# Mutational analysis of a minibinder against an archaeal TIGR00270 family protein

Target, a TIGR00270 family protein or one domain of it: MILLPYCDLCGKETKVLYRVIIEGSEMLVCEECAKLGRTLGRIDYRRPPKRTLSQRLEDAGRDVTEEDLLVEDFGERIKRAREKLGLTREDLARLIGIKVSLLAKIENNELIPEDKVRKKIERVLKIKLTY

Starting design, an 80-residue minibinder: SIRDMVLIFLKMNLSERLYRRAERIAERMDPESDSSVQSAMWRIAQMVDDDDPDSPATRRFFRNANRLQLILKKIFRRRQ

## The site

Binder helix 1 lay against the target's N-terminal region, including the cysteine-containing loop around C10 and residues E23 and L36. Helix 3 faced a surface extending from target I98 to V117, where hydrophobic side chains were bordered by charged ones. Helix 4 spanned both regions.

All structures and outcomes below were computed, and none was verified by experiment. Each mutant was made from, and compared with, the current lead, initially the starting design. Mutations always refer to the binder, and target residues are identified as such.

## Helices 3 and 4 and the target's K99–I112 surface

L70V, in helix 4, was predicted to be neutral and was not carried forward. The leucine had packed against target I112, which the shorter valine only grazed, suggesting that this contact contributed little.

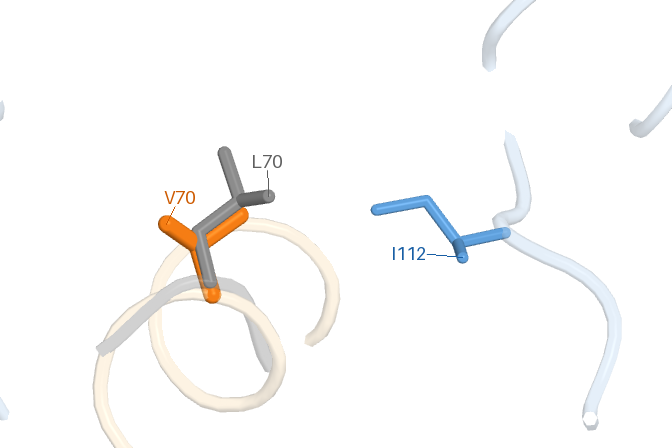
L70V near target I112, with the old side chain in gray, the new one in orange and the target in blue. Dashes in these pictures mark polar contacts in a single prediction; a bond that most other predictions lack is treated as absent in the text.

The Q46M/D49H/F62M/L68F mutant was a poorer predicted binder. In helix 3, Q46 had rested on target L102, and D49 had formed salt bridges with target K99 and K105. In helix 4, F62 had covered target K105 and L111, while L68 skimmed target L9. The mutant could not be placed reliably, and no single mutation could be blamed.

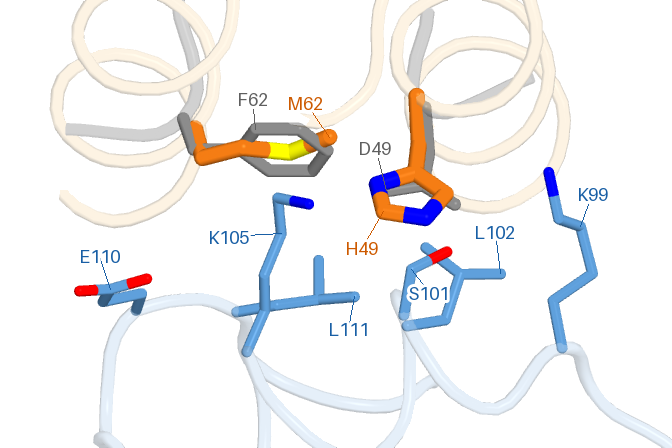
D49H and F62M, laid onto the earlier design's pose, with target K99, S101, L102, K105, E110 and L111.

L70A/R78S was predicted to be deleterious. It shortened the helix 4 side chains that had met target I112 and, marginally, target G24 and S25. Trimming both may have removed too much surface, but the binding mode was too uncertain to tell.

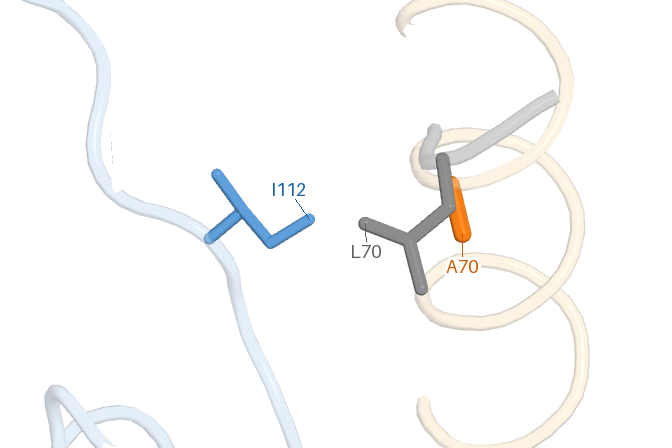
L70A beside target I112.

D49E/R67P/I75P/R77E was far inferior by the score, and its position on the target was unresolved. R67 had packed on target Y6 and D8, and I75 on target E23; prolines at these sites probably disrupted helix 4. R77E also reversed a charge that had paired with target E67, whereas D49E only lengthened an acidic side chain.

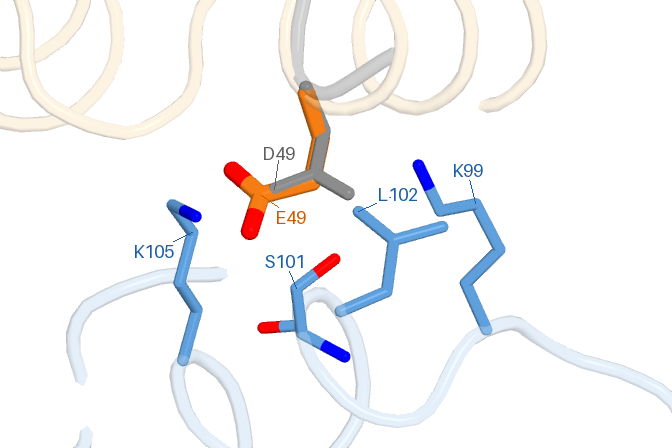
D49E, laid onto the earlier design's pose, with target K99, S101, L102 and K105.

D49H alone was predicted to boost binding and became the current lead. Histidine gave up the salt bridges to target K99 and K105, kept the hydrogen bond to target S101, and packed against target S101, L102 and K105. Binder D54 now paired with target K105. The ring therefore seemed to add packing while a neighbor took over part of the charge pairing. The earlier loss with Q46M/D49H/F62M/L68F presumably involved the accompanying mutations.

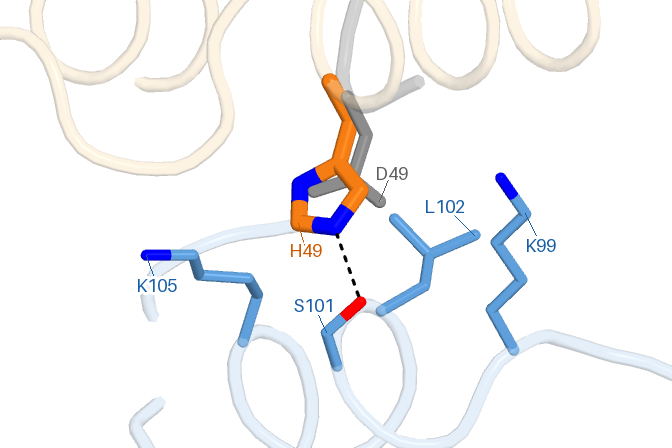
D49H among target K99, S101, L102 and K105.

## The chain ends and the aromatic side chains

S1N/F9L/F62Y/L68E was predicted to be severely damaging. The backbone of S1 had hydrogen-bonded to target E23, F9 had packed on target C10, F62 had lain on target K105 and L111, and L68 had brushed target L9. A charge in place of a helix 4 leucine could have been costly, but no dependable complex emerged to test this.

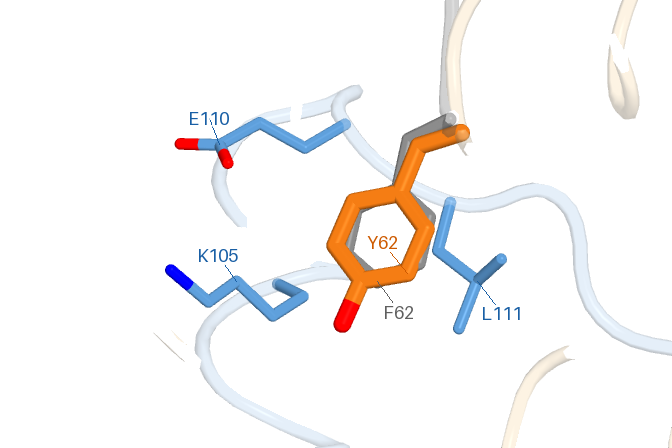
F62Y with target K105, E110 and L111.

S35D/K74R was a better predicted binder, and both mutations were carried forward. Position 35, in helix 3, made no stable target contact before or after, and R74, in helix 4, lost the lysine's faint contacts with target S25 and E66. The benefit may have been indirect, since binder R78 now hydrogen-bonded to the backbone of target E23 and packed on target G24.

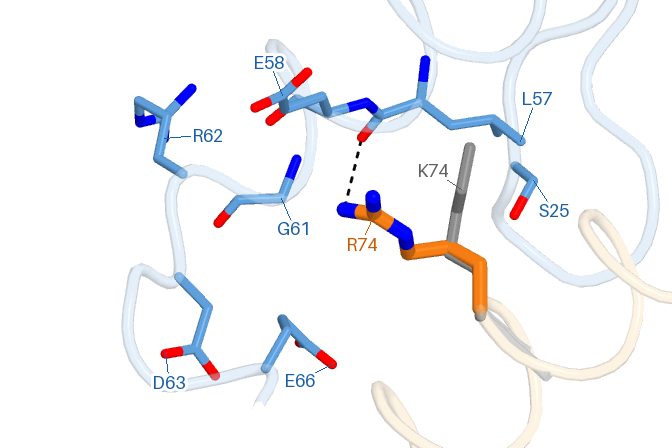
K74R with nearby target residues, including S25, L57 and E66.

W42Y was predicted to diminish binding sharply. From helix 3, the tryptophan had spanned target L102, L111, P113, E114 and V117, whereas tyrosine reached only target L102 and E114. Binder S39 and D54 also lost their links to target E114 and K105, respectively. The smaller, more polar ring apparently could not cover this largely hydrophobic patch.

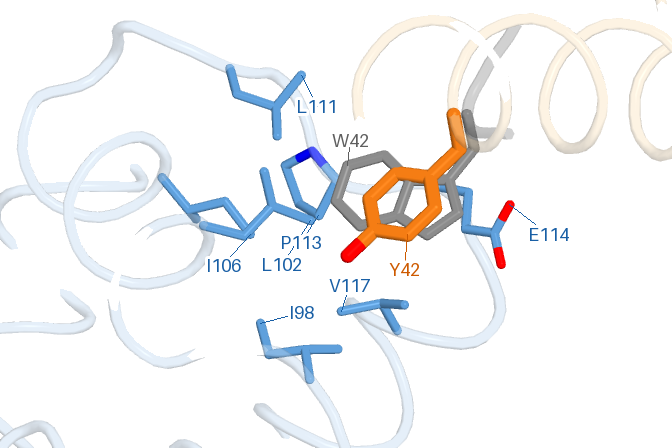
W42Y against target residues including L102, L111, P113, E114 and V117.

F62M/L70R was inferior by the score. Methionine kept the phenylalanine's contact with target L111 but not with target K105. Arginine packed on target I112, which L70 no longer touched steadily in the current lead. Elsewhere, binder D54 lost its salt bridge and R78 left target E23 and G24, losses that may have outweighed the new packing.

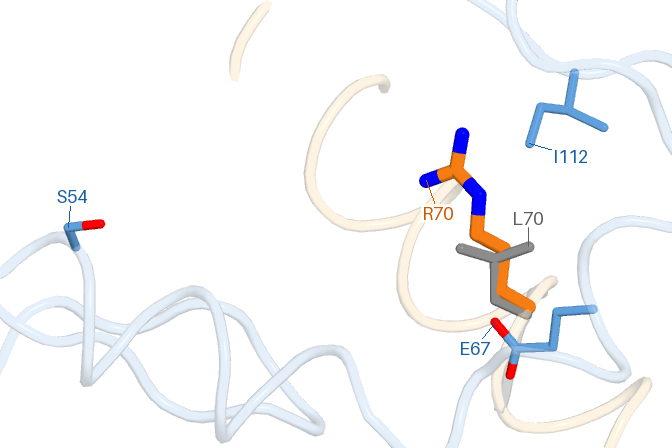
L70R with target S54, E67 and I112.

## The target's cysteine loop and the L111 surface

N13S, in helix 1, was predicted to be strongly deleterious. The asparagine had hydrogen-bonded to the backbone of target C10, which serine scarcely reached. Binder N64 lost its own bond to that backbone, and I8 came away from target E32 and C33. The longer amide probably helped seat helix 1 against the loop.

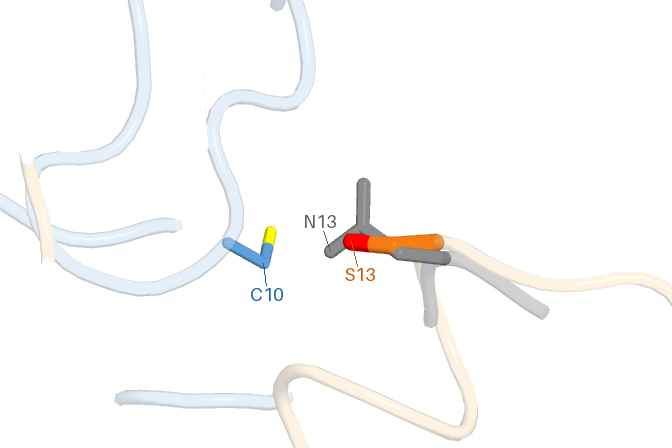
N13S beside target C10.

A45I/F62M was predicted to be tolerated but was not adopted. In helix 3, isoleucine packed on target L111 where alanine had only grazed it, while M62 again touched target L111 without target K105. Binder Q69 gained a hydrogen bond to the backbone of target I112, perhaps offset by those that S39 and R78 lost with target E114 and E23.

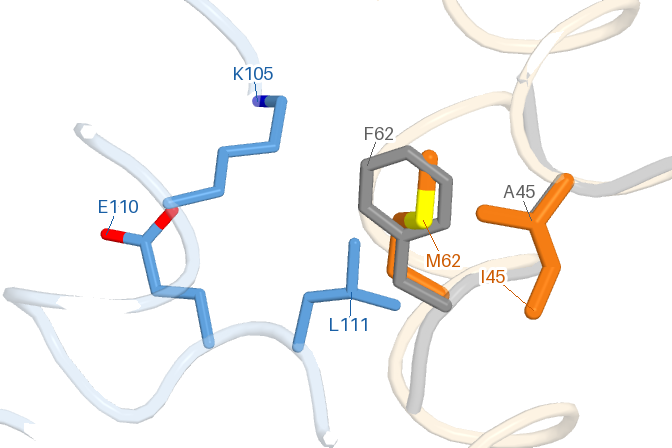
F62M and A45I with target K105, E110 and L111.

N64A, in helix 4, was a much poorer predicted binder. Alanine could not replace the asparagine's hydrogen bond to the backbone of target C10, and the binder shifted. S1 and I2 left target E23, and M5 left target L9. A new salt bridge between binder D35 and target K116 evidently did not compensate.

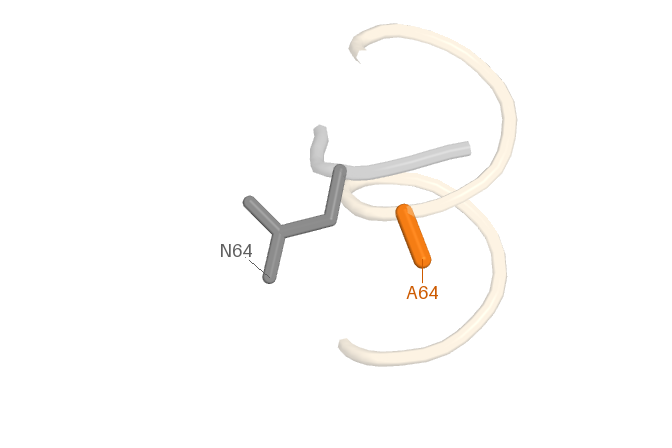
N64A, with the old binder laid onto the new pose and no target residue close enough to be drawn.

The predicted effect of M12H/F62M was neutral, leaving the current lead in place. In helix 1, histidine kept the methionine's packing on target C10 and added a hydrogen bond to target E32, which also paired with binder K11. M62 touched only target L111, and binder D54 and N64 lost their bonds to target K105 and C10. The N64 bond could thus be lost without a net penalty here, so it may not fully explain the N64A result.

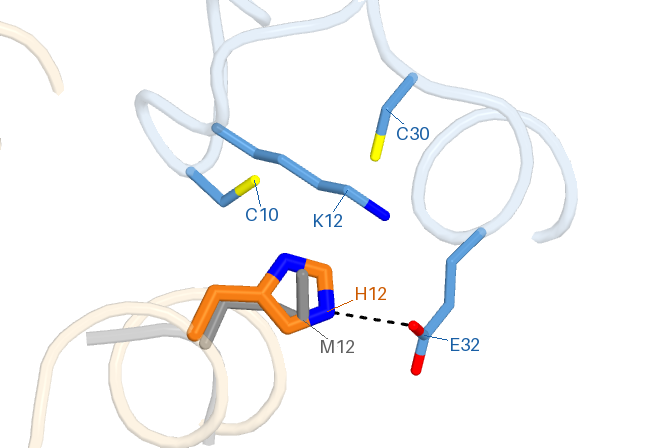
M12H with target C10, K12, C30 and E32.

D4F was predicted to diminish binding. The phenylalanine, early in helix 1, packed on target L36, which the aspartate had hardly touched. However, binder I8 lost target E32 and C33, and F9 lost target C10. Despite new contacts elsewhere, the bulky ring may have disturbed the fit of the helix.

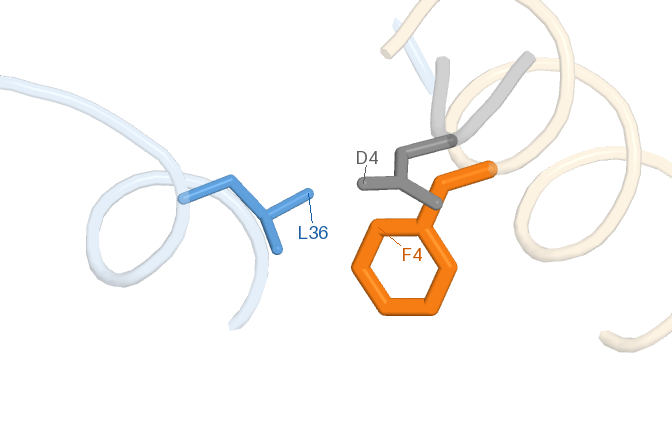
D4F beside target L36.

## Helices 3 and 4 across the site

P31A/A45I/F62M/R74I was predicted to be advantageous and became the current lead. Loop position 31 remained without a stable target contact, and I45 and M62 both packed on target L111. Unlike the arginine, I74 packed against target L57, as did binder I71. Binder R59 paired with target E110, and Q69 bonded to the backbone of target I112. Since A45I/F62M had been neutral, the gain seemed to require P31A, R74I or both. The hydrophobic contact with target L57 was a plausible cause but was not isolated.

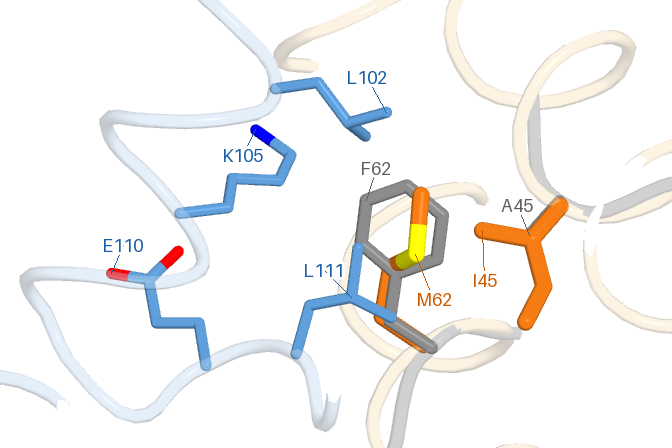
F62M and A45I with target L102, K105, E110 and L111.

R78K, near the end of helix 4, was predicted to be tolerated and was not retained. Lysine preserved the hydrogen bonds to the backbones of target G24 and A60, and traded the bond to target S25 for packing on target A60. Either long, basic side chain appeared adequate.

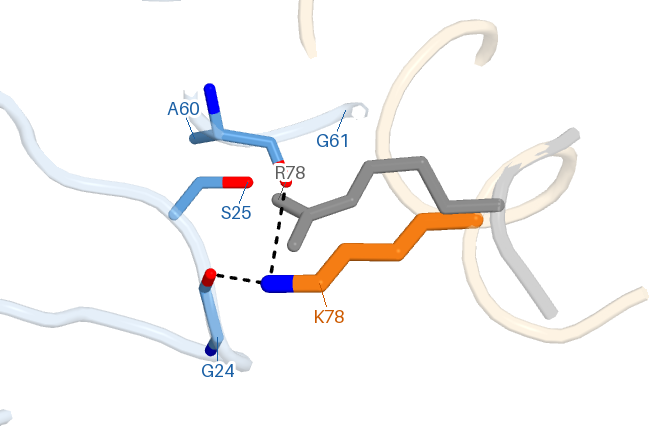
R78K with target G24, S25, A60 and G61.

W42N was predicted to be highly damaging. Asparagine made no lasting contact with the patch the tryptophan had covered, the binder moved, and its Q38 lost the hydrogen bonds to target D115. Together with W42Y, this suggested that the large indole ring anchored helix 3.

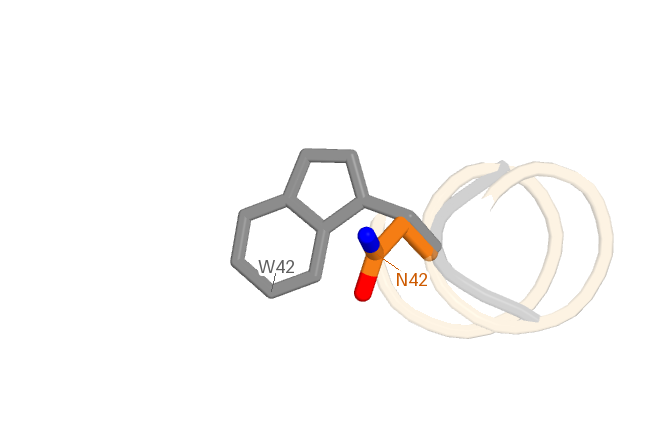
W42N, with the old binder laid onto the new pose and no target residue close enough to be drawn.

The N66Q/R67I mutant scored as far inferior. In helix 4, N66 had hydrogen-bonded to the backbones of target E110 and I112, and R67 had packed on target Y6 and D8. A longer amide may have misaligned those bonds, and isoleucine lacks the reach of arginine. No reliable arrangement was found, however, and the two effects could not be separated.

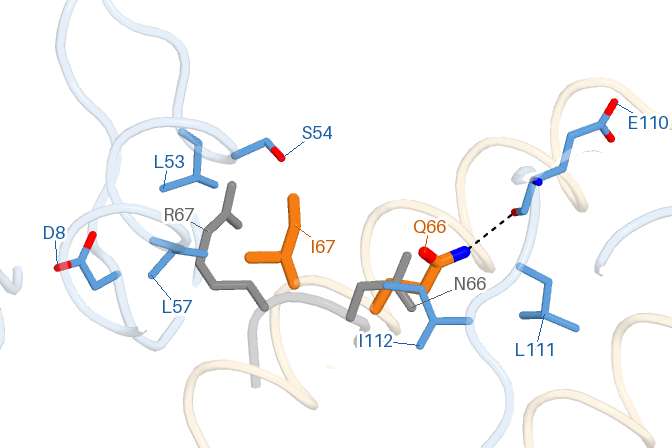
N66Q and R67I with target residues including D8, E110, L111 and I112.

## The complete interface

The best design carried P31A/S35D/A45I/D49H/F62M/K74I, with position 74 having passed through arginine. It was a far better predicted binder than the start, and its interface was modelled with confidence.

Final design: SIRDMVLIFLKMNLSERLYRRAERIAERMDAESDDSVQSAMWRIIQMVHDDDPDSPATRRFMRNANRLQLILKIIFRRRQ

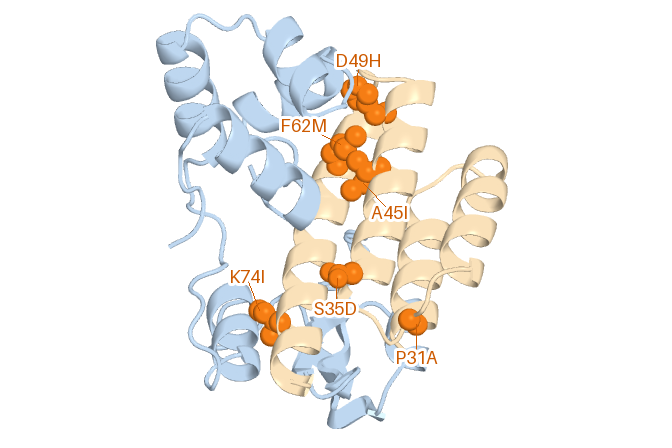
The final complex, with the target in pale blue, the binder in pale orange and the side chains that differ from the start as orange spheres.

For this target, the predictions favored tryptophan at binder position 42, covering the patch from target L102 to V117, and asparagines at 13 and 64, facing the backbone of target C10. At 49, they preferred histidine to aspartate against target S101, L102 and K105. Hydrophobic side chains at 45 and 62 suited target L111, and isoleucine at 74 suited target L57, although none was shown to help on its own. N66 and R67 were best left together, while leucine or valine served at 70 and arginine or lysine at 78.

The predictions disfavored smaller side chains at 13, 42 and 64, phenylalanine at 4 and, on evidence from a combined mutant only, prolines within helix 4. A new contact did not guarantee a better predicted binder when existing ones were lost with it.